Biochemist: A phenylalanine on one strand of this bacterial VRR-NUC domain-containing protein lies amid the hydrophobic side chains of a designed nanobody.

The target sequence is: MAKLHSDLVQKSIKYLNSLPKSNFFPYSPGPYGRRAVSDIVGCYRSRFVAVEIKIGKDTLSSLQKRFIRKAQEADGFGRACWSIEEVRQFVKDINTKLEPTTAFRLST

The starting nanobody is: QVQLVESGGGLVQPRGSLRLSCAASGFTSSIFFVSWYRQAPGKEREMVSTIISAIGFTNYSDSVKGRFTISRDNAKNTVYLHMNSLKPEDTAVYYCNALSGYNEPWGQGTQVTVSS

How do they meet?

Structural biologist: The structures are modelled, so every binding effect here is a prediction rather than a measurement. That residue is target Phe48, covered by binder Phe32 and Phe33 from CDR1 and Ile52, Ile55 and Phe57 from CDR2. Nearby, CDR3 and the framework meet a target helix carrying Arg66, Phe67 and Lys70. Numbering is sequential along each chain, with no antibody scheme.

Biochemist: What does Asn59Trp do in CDR2?

Structural biologist: The mutant ranks better and becomes the parent, the design that further swaps build on and are compared with. Asparagine only hydrogen-bonds to the backbone of target Ala74. Tryptophan keeps that bond, adds one to target Asp75 and rests against both residues. Its broad ring probably covers the helix end more fully.

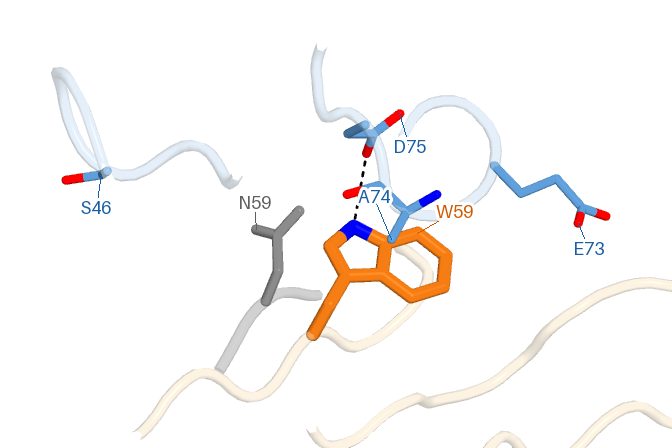
Asn59Trp, with the old side chain gray, the new one orange, and target Ser46, Glu73, Ala74 and Asp75 blue. These views use one predicted model apiece and draw its polar contacts as dashes; the discussion ignores those that don't recur across predictions.

Biochemist: And Ser53Ile, in the same loop?

Structural biologist: It is strongly disfavored by the calculation, so the parent stays. Neither residue holds a steady contact with the target. Elsewhere, both CDR1 phenylalanines lose target Phe48, but the contacts offer no clear explanation for so large a drop.

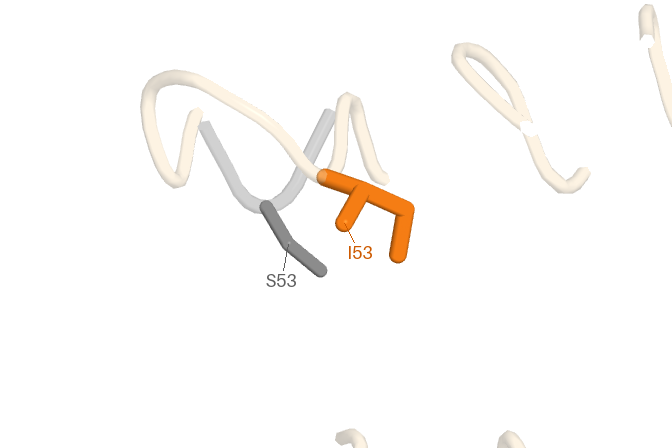
Ser53Ile, with no target residue near enough to draw.

Biochemist: What about Ala54Gly in CDR2 with Gly101Ser in CDR3?

Structural biologist: This pair is predicted to bind more tightly, and both swaps carry forward. Position 54 has no stable contact either way. Position 101 trades a backbone hydrogen bond with target Ala36 for glancing contact with target Arg34 and Leu63. Meanwhile, target Tyr27 gains a hydrogen bond from the backbone of binder Ser53 and packing from binder Ile55. Glycine may let CDR2 settle differently, though neither swap can be credited alone. The CDR1 contacts with target Phe48 vanish here too, so their loss need not be costly.

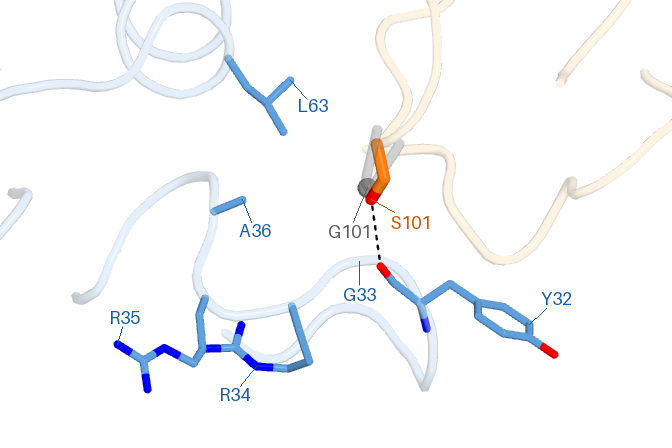
Gly101Ser beside target Arg34, Arg35, Ala36 and Leu63.

Biochemist: How do Phe32Met and Phe33Tyr in CDR1 fare with Glu104Gln in CDR3?

Structural biologist: They rank far worse and are dropped. In the parent, both phenylalanines lie against target Phe67, among other residues, and the glutamate forms a salt bridge with target Lys70. The mutant cannot be placed reliably, so I can only infer that losing a ring, adding a hydroxyl or removing the charge is harmful.

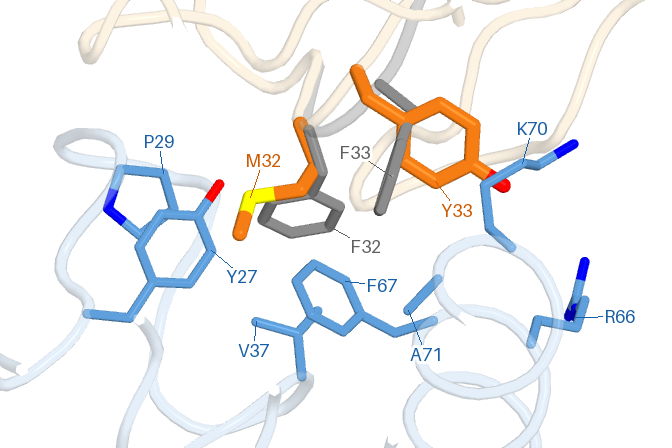
Phe32Met and Phe33Tyr overlaid on the parent's pose, near target Tyr27, Val37, Phe67 and Lys70.

Biochemist: Suppose CDR3 takes Leu99Ile, Ser100Thr and Ser101Thr.

Structural biologist: That mutant is inferior by the score, and the parent stands. Ile99 keeps leucine's contacts with target Leu63, Arg66 and Phe67 and adds Lys70, while the threonines only graze the target. CDR2 loses its recent contacts with target Tyr27. Three consecutive beta-branched residues may constrain CDR3 and shift how the binder sits.

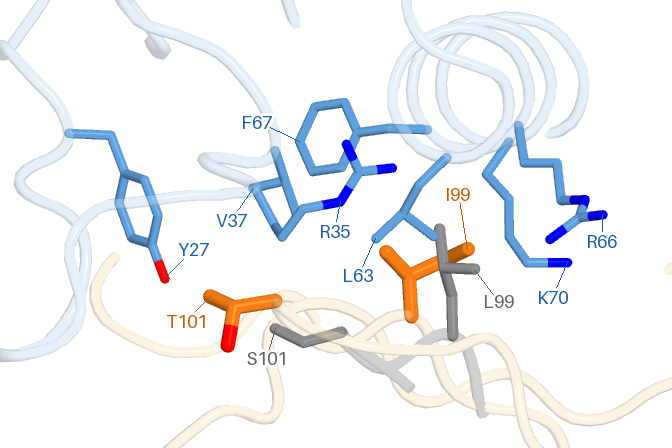
Leu99Ile and Ser101Thr with target Arg35, Leu63, Arg66, Phe67 and Lys70.

Biochemist: What happens with Ile55Phe alone?

Structural biologist: It ranks about the same and is not adopted. Both side chains reach from CDR2 to target Phe25, Val41 and Phe48. The ring picks up target Gly42 and Cys43 but gives up Tyr27, which looks like an even trade on this hydrophobic sheet.

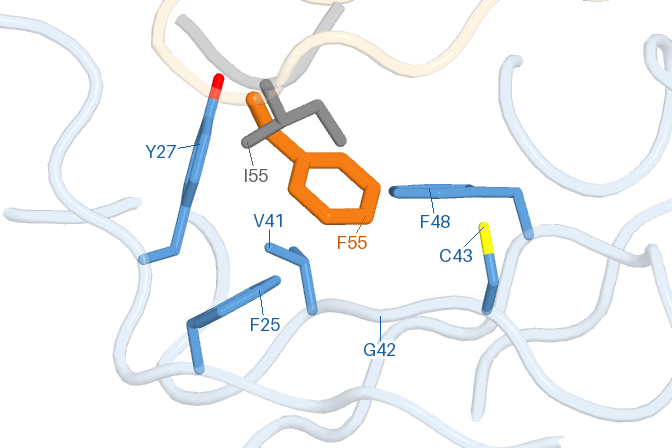
Ile55Phe among target Phe25, Tyr27, Val41, Gly42, Cys43 and Phe48.

Biochemist: And Ile52Val, Ser53Ile and Ile55Phe together?

Structural biologist: The calculation favors them, making this the new parent. Val52 still meets target Phe48, Phe55 lies on the sheet, and Ile53 only brushes target Tyr27, where serine makes a backbone hydrogen bond. Binder Phe33 also regains target Phe48. Alone, Ser53Ile ranks far worse in an earlier parent and Ile55Phe is neutral, so context matters. Perhaps the smaller Val52 or the flexible Gly54 helps the loop accommodate them.

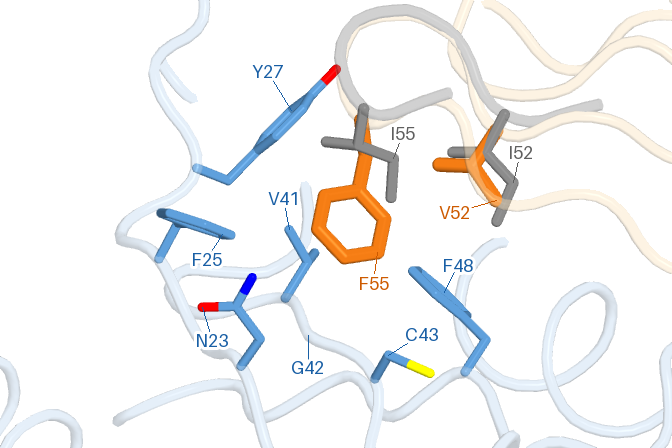
Ile55Phe and Ile52Val near target Phe25, Tyr27, Val41 and Phe48.

Biochemist: What comes of Ser29Gly and Phe32Tyr in CDR1, plus Ser101Glu?

Structural biologist: The mutant is superior by the score, and all three swaps are kept. Tyr32 preserves the ring's packing against target Tyr27, Val37, Leu63 and Phe67, adds Pro29 and Ala36, and hydrogen-bonds to the backbone of target Arg35. Glu101 forms a salt bridge with that same arginine, whereas serine merely skims target Leu63. Binder position 29 has no lasting contact before or after. Engaging the arginine from two loops plausibly explains the gain, although the contributions are not separated.

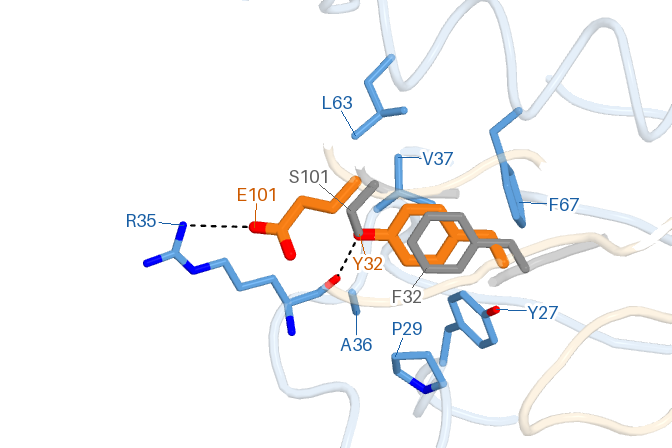
Phe32Tyr and Ser101Glu with target Tyr27, Pro29, Arg35, Val37 and Phe67.

Biochemist: How about Ser30Asp, Phe55Leu and Glu101Ser, one in each CDR?

Structural biologist: This combination is predicted to bind more weakly and is set aside. Asp30 still touches target Pro29 but loses serine's contact with target Gly33 and its hydrogen bond to the Arg35 backbone. Ser101 gives up the salt bridge, and Leu55 no longer reaches target Gly42. That fits a role for the arginine, though thinner packing on the sheet may contribute.

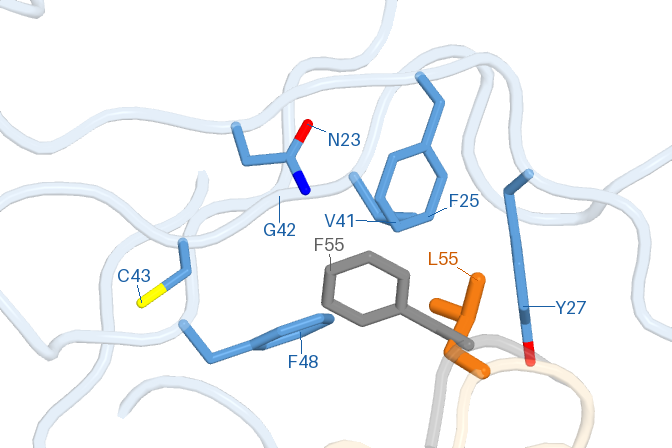
Phe55Leu beside target Phe25, Val41, Gly42 and Phe48.

Biochemist: Take Phe57Gln in CDR2, with Ser100Trp and Tyr102Glu in CDR3.

Structural biologist: It ranks far worse than the parent, which stays, and no dependable binding arrangement emerges. In the parent, Phe57 covers target Cys43, Arg47 and Phe48, Ser100 hardly reaches target Leu63, and Tyr102 has no steady partner. Polar glutamine may cover that patch poorly, or tryptophan may crowd CDR3.

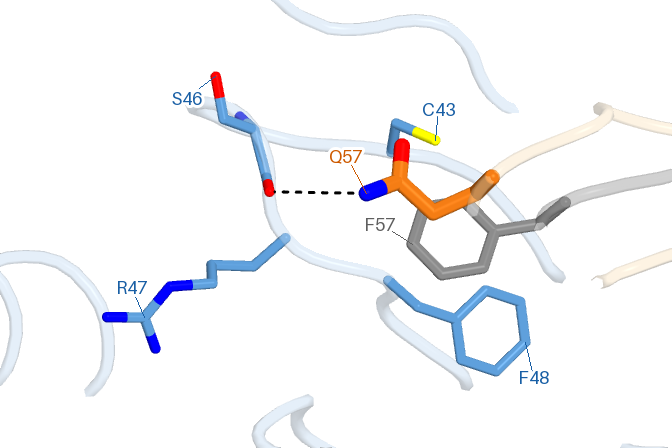
Phe57Gln with target Cys43, Ser46, Arg47 and Phe48.

Biochemist: What of Phe33Trp and Ser35Glu in CDR1, with Leu99Phe?

Structural biologist: The calculation heavily disfavors them, so none is kept. The parent's Phe33 and Leu99 both press against target Phe67, while its Ser35 lightly touches target Lys70. All three replacements are larger and could overfill the space along the helix, but the mutant's position is too uncertain to show that.

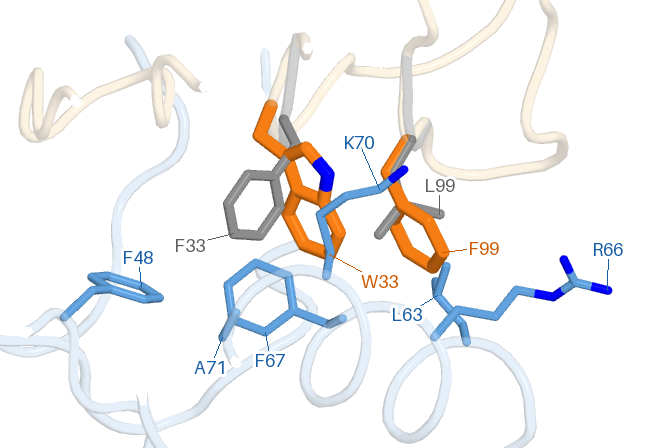
Phe33Trp and Leu99Phe overlaid on the parent's pose, near target Phe48, Arg66, Phe67 and Lys70.

Biochemist: And Ser30Tyr, Thr50His and Leu99Ile?

Structural biologist: They are far inferior by the score and are discarded, with no trustworthy complex to inspect. In the parent, Ser30 fits against the target loop around Gly33, Thr50 in CDR2 grazes target Ala74, and Leu99 sits on the helix. Rings at the two small positions might clash. Leu99Ile also appears in an earlier losing mutant, but in neither case alone.

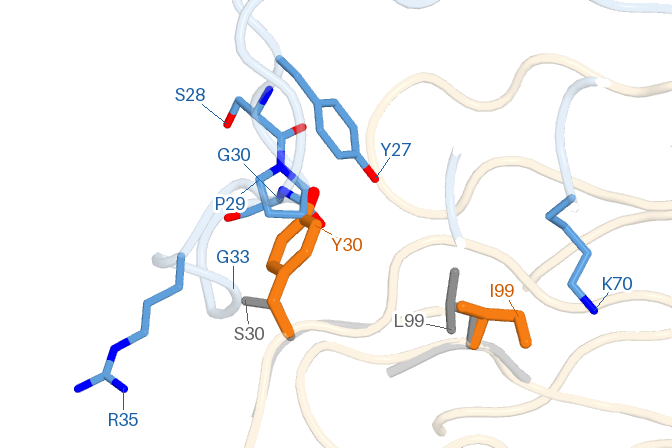
Ser30Tyr and Leu99Ile overlaid on the parent's pose, with target Pro29, Gly33, Arg35 and Lys70.

Biochemist: What if CDR2 carries Phe55Leu and Phe57Lys?

Structural biologist: Binding is predicted to be much weaker, so the parent remains. Its two rings cover the sheet around target Phe48, and without them the model finds no convincing placement. An earlier mutant with Leu55 still docks, which casts suspicion on Lys57. That swap would remove aromatic packing and put a positive charge beside target Arg47.

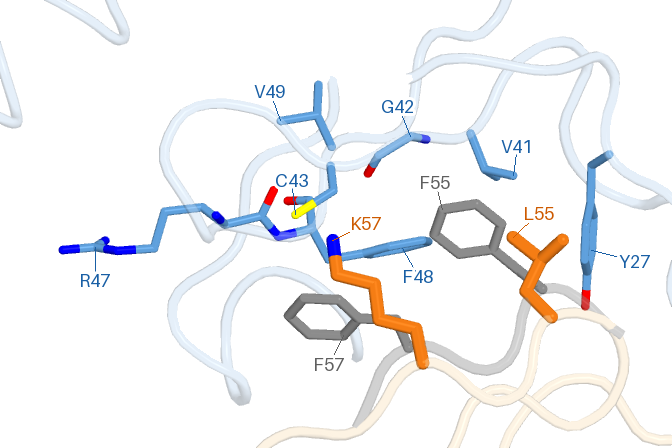
Phe55Leu and Phe57Lys overlaid on the parent's pose, near target Val41, Cys43, Arg47 and Phe48.

Biochemist: What does the reversal Trp59Asn do?

Structural biologist: It ranks worse, and tryptophan stays. Asparagine retains the hydrogen bond to the backbone of target Ala74 but loses the bond to Asp75 and the packing against both. The salt bridge between binder Glu104 and target Lys70 also goes. Single swaps in both directions now support tryptophan.

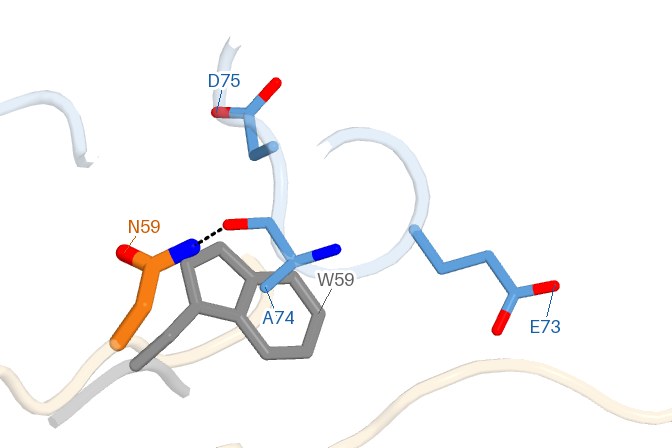
Trp59Asn beside target Glu73, Ala74 and Asp75.

Biochemist: And Phe57Tyr?

Structural biologist: It is about level by the score, so the parent keeps phenylalanine. Tyrosine covers the same target residues, Cys43, Arg47 and Phe48, and adds a hydrogen bond to the backbone of target Ser46. That bond may only repay the cost of taking the hydroxyl out of water.

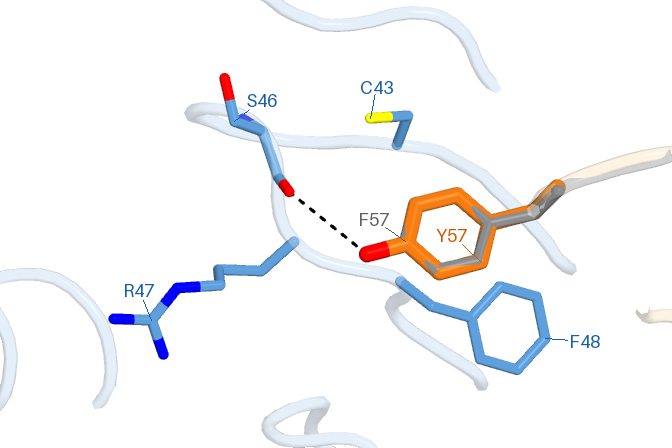
Phe57Tyr with target Cys43, Ser46, Arg47 and Phe48.

Biochemist: How does Gly54Arg do with Leu99Arg and Tyr102Asn?

Structural biologist: That mutant is sharply disfavored by the calculation and is not retained. The parent's Gly54 skirts target Ser28, Pro29 and Gly30, its Leu99 rests on target Arg66 and Phe67, and its Tyr102 makes no steady contact. Arginine might crowd the loop at binder position 54 or repel target Arg66 from position 99, but without a reliable pose these remain guesses.

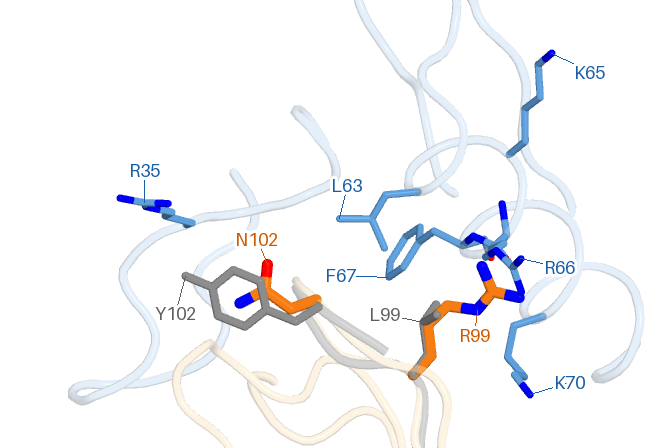
Leu99Arg and Tyr102Asn overlaid on the parent's pose, near target Leu63, Arg66, Phe67 and Lys70.

Biochemist: Which design comes out best overall?

Structural biologist: The one carrying Ser29Gly, Phe32Tyr, Ile52Val, Ser53Ile, Ala54Gly, Ile55Phe, Asn59Trp and Gly101Glu. It ranks far better than the start, and its interface is predicted with confidence.

Its sequence is: QVQLVESGGGLVQPRGSLRLSCAASGFTGSIYFVSWYRQAPGKEREMVSTIVIGFGFTWYSDSVKGRFTISRDNAKNTVYLHMNSLKPEDTAVYYCNALSEYNEPWGQGTQVTVSS

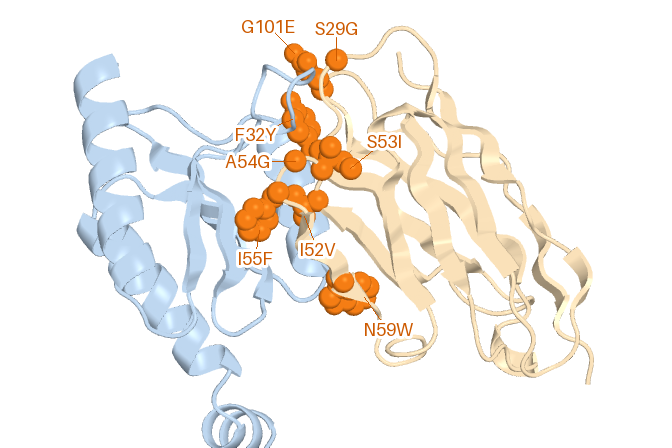
The whole final complex, with the target pale blue, the binder pale orange and side chains that differ from the start as orange spheres.

Biochemist: So what does this target want from a binder?

Structural biologist: The predictions favor a hydrophobic center with polar partners around it. Binder Phe33, Val52, a large hydrophobe at 55 and phenylalanine or tyrosine at 57 surround target Phe48, while binder Tyr32, Phe33 and Leu99 cover target Phe67. Binder Trp59, against target Ala74 and Asp75, is the best-supported single gain. At the edges, binder Ser30 and Tyr32 hydrogen-bond to the backbone of target Arg35, binder Glu101 pairs with its charge, and binder Glu104 pairs with target Arg66 and Lys70. Binder Tyr37 and Asn97 also hydrogen-bond to that lysine, though neither is varied.

The calculation disfavors mutants with glutamine or lysine at binder position 57, extra bulk at 30 or 33, a replacement for Leu99, or the loss of either of those glutamates. Those warnings come from combined swaps, so they are less certain for any one position, and as Ser53Ile shows, a swap's predicted effect can depend on its neighbors.